The target was peptide deformylase from Tatumella, an enzyme that removes the formyl group from newly made bacterial proteins. The sequence used may be one domain of it.

Target sequence: MDTMIFSIVQPEMQQPCLPVTQFDEQLAQDIATLQEAMQTHQESALAAIQLGIPKQIVAIDITDEQARRQQFVLINPVIVGYSEKTAIFREQCPSLPGETIETPRAVAVNVEYQDPQGRHQQLDAGGYLAVFLQHTLDHLHGRSPASYLSPLKKQRVLTRLKKQIKK

Its site combined a loop at Q42–S44, an acid-rich stretch at D61–A67, a strand and adjoining loop at I88–Q92, and a helix bearing the hydrophobic Y128, V131 and F132.

The starting design was an 81-residue minibinder: SPYPTEEEVKILIESLEKLLKETKDEDDIKVIKAALELLRNYPKLNKKQKGIANRQLFGLYEKYPEYFEDVDSVPKFYIVF

All structures and effects described here came from computational prediction and scoring of the interface, not from measurement. Every mutation was in the binder, and each mutant was compared with its parent, the best design up to that point.

## Mutant 1: A34Y/F81N

A34Y/F81N was expected to hurt. Y34, in helix 2, made fuller contact with target A67 than alanine had. At the C-terminus, however, F81 had rested against target Q92, whereas asparagine only grazed it and its neighbors. Losing the ring may have outweighed the tyrosine's gain.

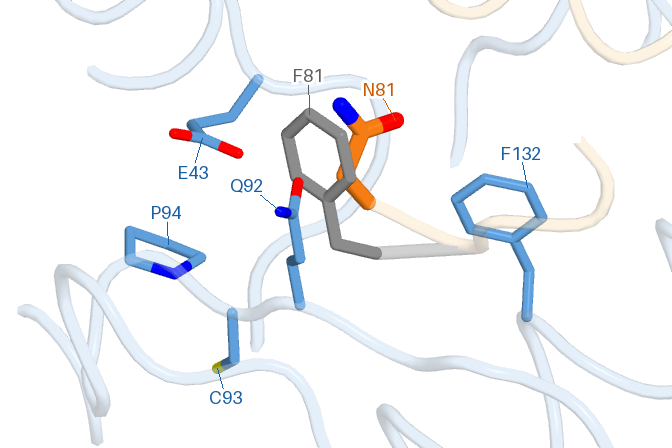
F81N near target E43, Q92 and F132, with the old side chain in gray, the new one in orange and target residues in blue. Only one of the repeated predictions is pictured each time, with dashes for its possible hydrogen bonds; the discussion ignores those that don't recur across predictions.

## Mutant 2: I52A

On its own, I52A was expected to help, and this mutant became the parent. Alanine in helix 3 still touched target T63, while nearby binder residues K47 and K48 gained packing against target E43. The smaller side chain may have let the helix settle more comfortably.

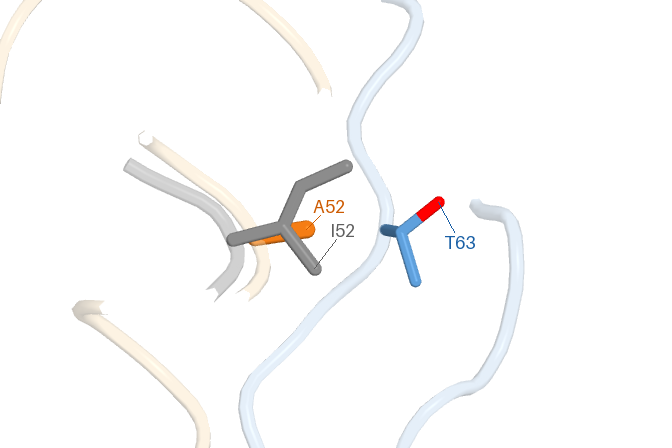
I52A beside target T63.

## Mutant 3: Q56D/Y78S

The prediction for Q56D/Y78S was that it would hurt badly. In the parent, Q56 lay against target E65 and A67, and Y78, in helix 4, against target R90 and T100. The mutant could not be placed reliably, so its contacts were unknown. An acid near E65 and a missing aromatic ring were both plausible causes.

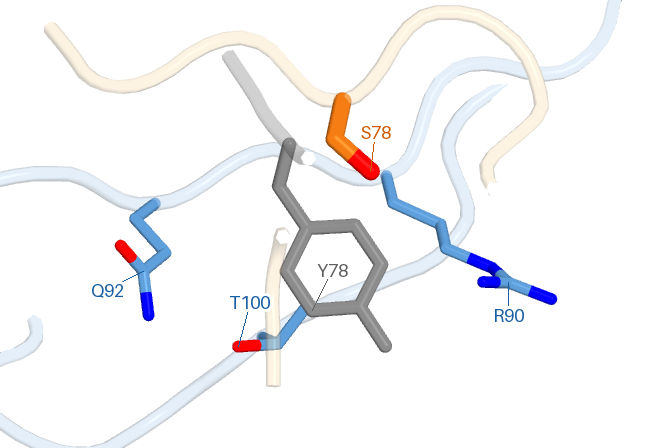
Y78S with target R90, Q92 and T100.

## Mutant 4: P2S

P2S was expected to make little difference, so the parent stayed. Near the N-terminus, serine hydrogen-bonded to target Q92, which proline had simply touched. Binder F81 meanwhile lost its backbone hydrogen bond to Q92, perhaps cancelling the gain.

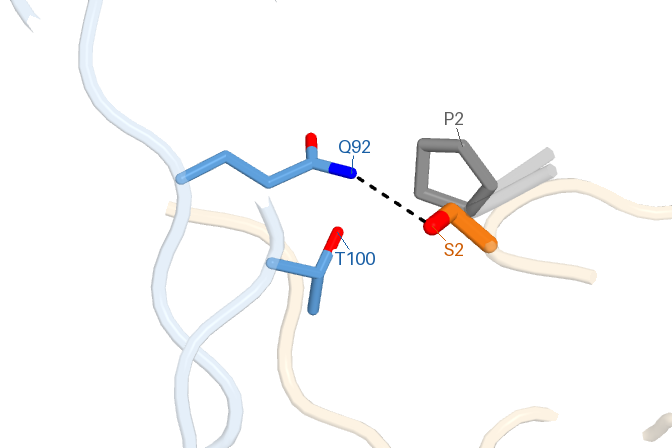
P2S near target Q92 and T100.

## Mutant 5: R55F/Q56L

Together, R55F/Q56L were expected to hurt severely. In helix 3, R55 had lain along target E65, Y128 and F132 while hydrogen-bonding to the backbone of target T63. Phenylalanine kept only the aromatic contacts, whereas L56 retained the glutamine's partners. This pointed to the arginine, which offers both a long packing surface and a hydrogen-bonding tip, as the likelier loss.

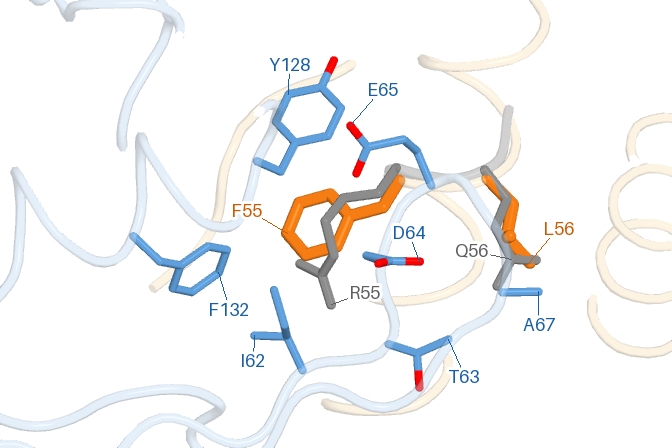
R55F/Q56L among target T63, E65, A67, Y128 and F132.

## Mutant 6: K47A/A52I

K47A/A52I was expected to hurt. K47, in helix 3, had formed a salt bridge with target E43, while alanine made no lasting contact. I52 touched target T63 as alanine had, but restored a side chain already found less favorable. The result therefore could not be assigned to the missing charge alone.

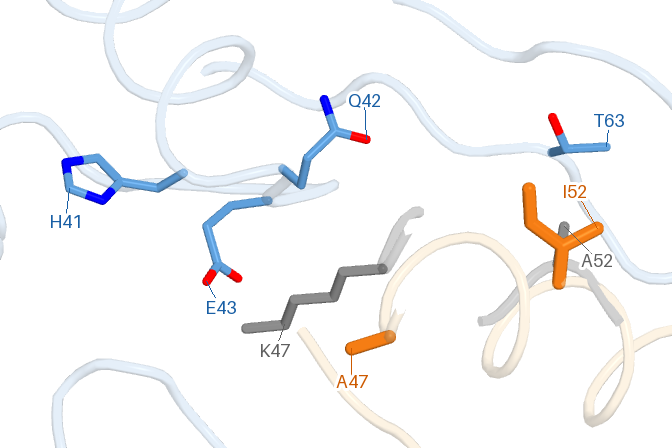
K47A/A52I with target Q42, E43 and T63.

## Mutant 7: Q56N/F81A

Q56N/F81A was also predicted to hurt. The shorter N56 only skimmed target E65 and A67. A81 kept the backbone hydrogen bond to target Q92 and contact with target F132 and H135, but gave up the ring's reach to target E91 and V131. Both mutations reduced packing, which probably explained the decline.

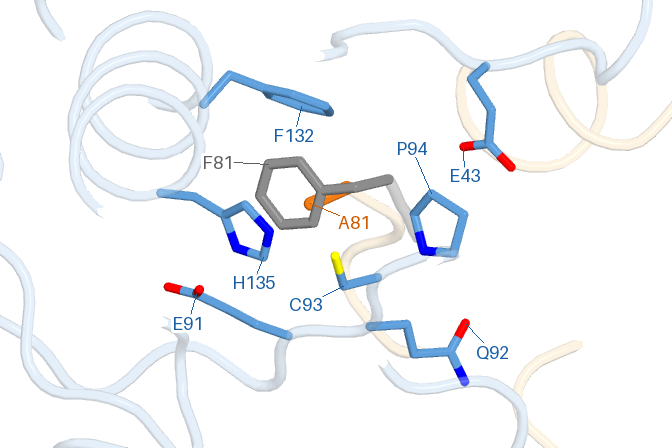
F81A near target E91, Q92, F132 and H135.

## Mutant 8: V31R/Y78K

The V31R/Y78K mutant was expected to hurt binding. R31, in helix 2, touched target Q66 just as valine had. K78, though, lost the tyrosine's hold on target R90 and T100 and found no stable replacement. A flexible, positive side chain was plausibly a poor substitute for a ring beside an arginine.

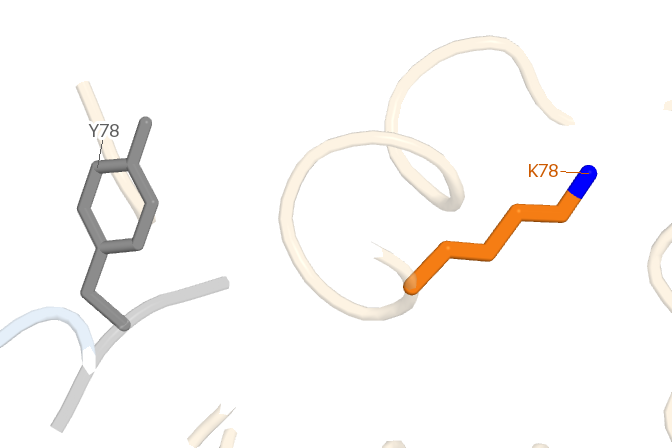
Y78K, with the old binder superimposed on the new pose and no target residue near enough to draw.

## Mutant 9: K47Y

As a single change, K47Y was expected to hurt. Tyrosine lay against target Q42 and E43 and hydrogen-bonded to the backbone of target M38, but the salt bridge to E43 disappeared. Binder N46 also lost its contacts with Q42, and binder K48 came close to the similarly charged target R69. The new contacts apparently could not repay these costs.

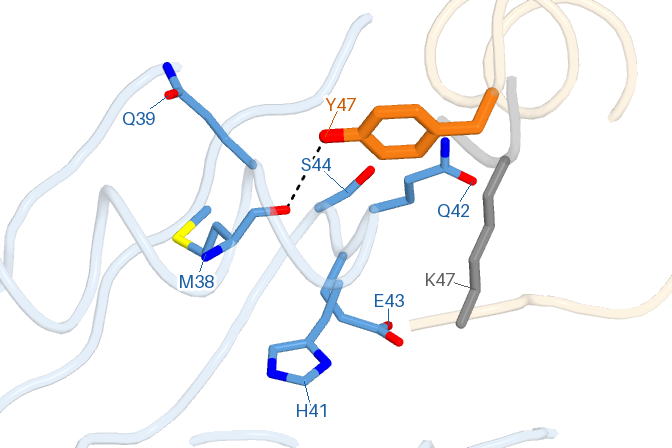
K47Y beside target M38, Q42 and E43.

## Mutant 10: P75D/I79T

P75D/I79T was expected to help, making it the new parent. In helix 4, D75 formed a salt bridge with target R90, where proline had made no regular contact. In the tail, I79 had sat among target F89, Y128, V131 and F132, pairing its backbone with target R90 and Q92. The more polar T79 touched only Q92, while binder V80 took over the backbone pairing and reached F89. The tail seemed to have slipped by one residue, though either mutation could have supplied the benefit.

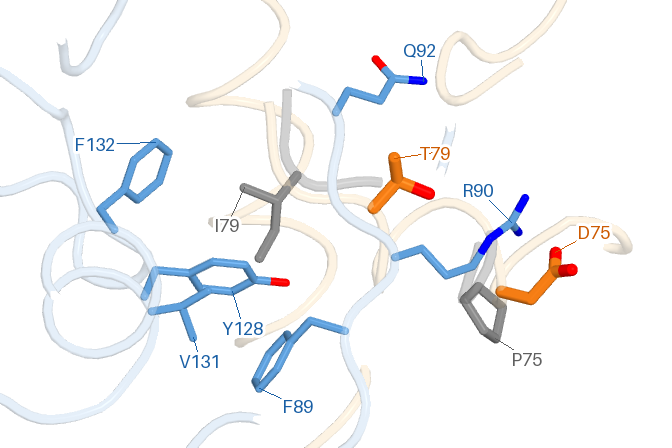
P75D/I79T with target F89, R90, Q92, Y128, V131 and F132.

## Mutant 11: K48R

No real change was expected from K48R, and it was not kept. Arginine in helix 3 preserved the salt bridge with target D61 and added hydrogen bonds to its backbone and to target Q39. It also approached the positive target R69, which may have offset those additions.

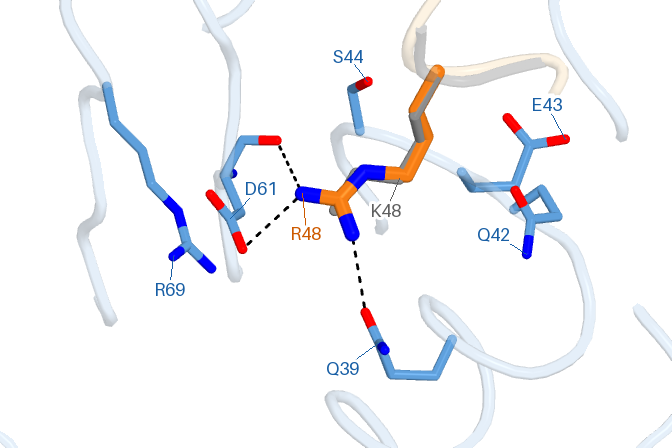
K48R among target Q39, Q42, E43, D61 and R69.

## Mutant 12: P4F/Q56F

P4F/Q56F was expected to help and was carried forward as the parent. Position 4 made no persistent target contact with either side chain. F56 extended the glutamine's footprint from target E65 and A67 to T63 and D64, and binder F58 gained contact with E65. A broad ring covering this stretch was the likelier explanation, although an indirect effect of F4 remained possible.

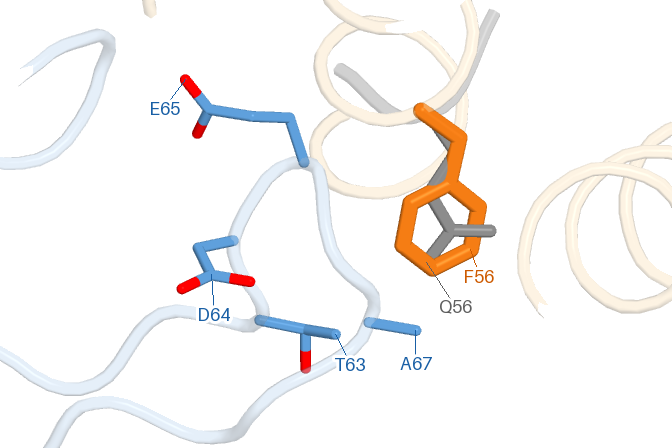
Q56F against target T63, D64, E65 and A67.

## Mutant 13: F56S/F77L

F56S/F77L was expected to hurt. Serine only brushed target D64 and E65, abandoning most of the surface the ring had covered. In helix 4, L77 kept the hydrogen bond to target Y128, which came from the binder's backbone. The lost packing at 56 thus seemed the main cost.

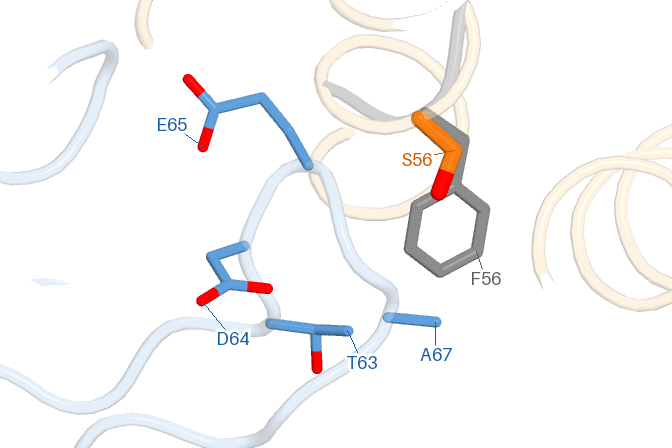
F56S near target T63, D64, E65 and A67.

## Mutant 14: P2Y/D75W

With P2Y/D75W, the expected effect was neutral, leaving the parent in place. Y2 touched target Q92 as proline had, and W75 leaned against target R90. D75 had only marginal contact with R90 in this parent, suggesting that its earlier salt bridge was dispensable.

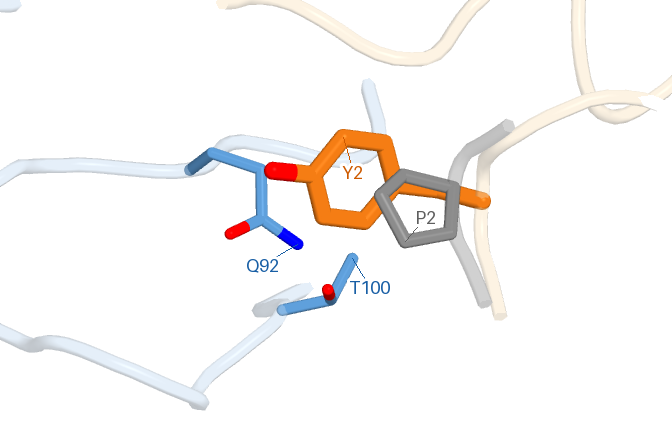
P2Y near target Q92 and T100.

## Mutant 15: A52L/R55L

The pair A52L/R55L was expected to hurt. L52 pressed more fully against target T63. L55 touched target D64, E65 and Y128, but lost target I62, F132 and the hydrogen bond to the T63 backbone. Binder K47 also lost its salt bridge with target E43. Both added bulk at 52 and removal of R55 had featured in earlier setbacks, so either could have contributed.

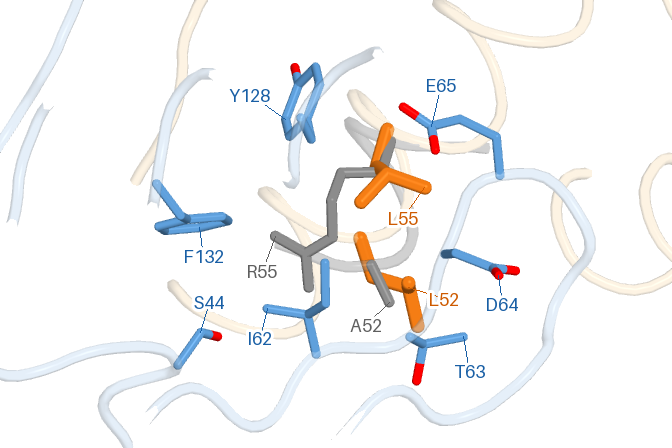
A52L/R55L with target I62, T63, D64, E65, Y128 and F132.

## Mutant 16: P2S/T79D

P2S/T79D was expected neither to help nor to hurt, and the parent was retained. S2 again hydrogen-bonded to target Q92. D79 gained a salt bridge with target R90 and kept its backbone hydrogen bond to target Y128, but lost the threonine's contact with Q92. Exposed polar pairs often gain little over contact with water, which may have applied here.

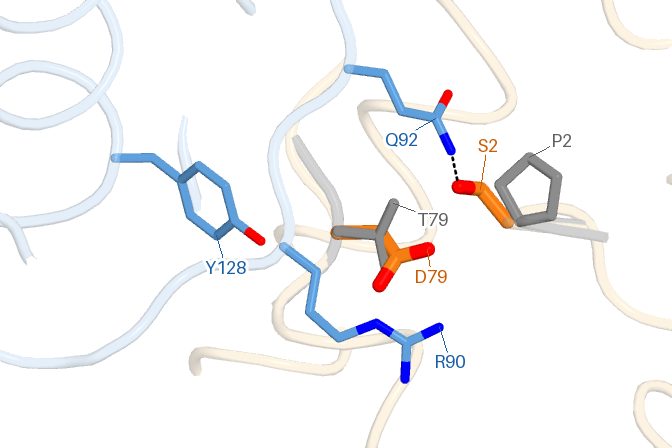
P2S/T79D with target R90, Q92 and Y128.

## Mutant 17: P2A/V31I

Little change was predicted for P2A/V31I, so it was not adopted. A2 had only a faint contact with target Q92, while I31 extended the valine's reach from target Q66 to A67. These small shifts in packing either balanced out or mattered little.

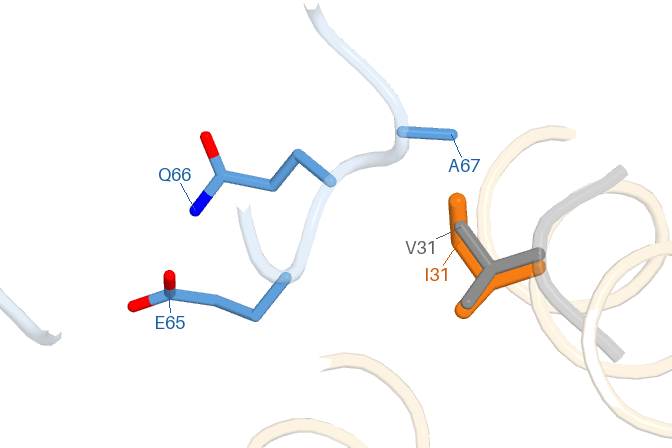
V31I beside target E65, Q66 and A67.

## The resulting design

Mutant 12 was the best overall, carrying P4F/I52A/Q56F/P75D/I79T. It had a confidently modelled interface and was expected to bind far better than the starting design.

Final sequence: SPYFTEEEVKILIESLEKLLKETKDEDDIKVIKAALELLRNYPKLNKKQKGAANRFLFGLYEKYPEYFEDVDSVDKFYTVF

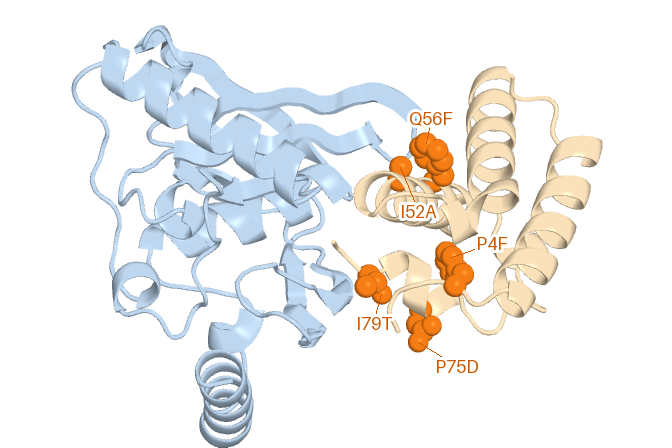
The final complex, with the target in pale blue, the binder in pale orange and side chains that differ from the start as orange spheres.

## What the predictions favored

Binder helix 3 carried much of the interface. The predictions favored lysine at 47 facing target E43, and either lysine or arginine at 48 facing target D61. Beside target T63, alanine was preferred to isoleucine at 52. R55 linked the T63 backbone to target Y128 and F132, while phenylalanine at 56 covered target T63–E65 and A67. Binder F58 added packing against target E65, F89 and Y128, although it was never varied.

The C-terminal segment formed the other anchor. The favored arrangement had an aromatic Y78, a small polar residue at 79, and V80, also never varied, nestled among target F89, Y128, V131 and F132 with its backbone paired to target R90 and Q92. Positions 2 and 75 appeared tolerant, and extra polar bonds did not by themselves ensure a gain.

The changes to avoid, mostly judged from paired mutations, were removing the charge at 47 or 55, adding bulk at 52, placing short polar or acidic side chains at 56, and stripping the rings from 78 or 81.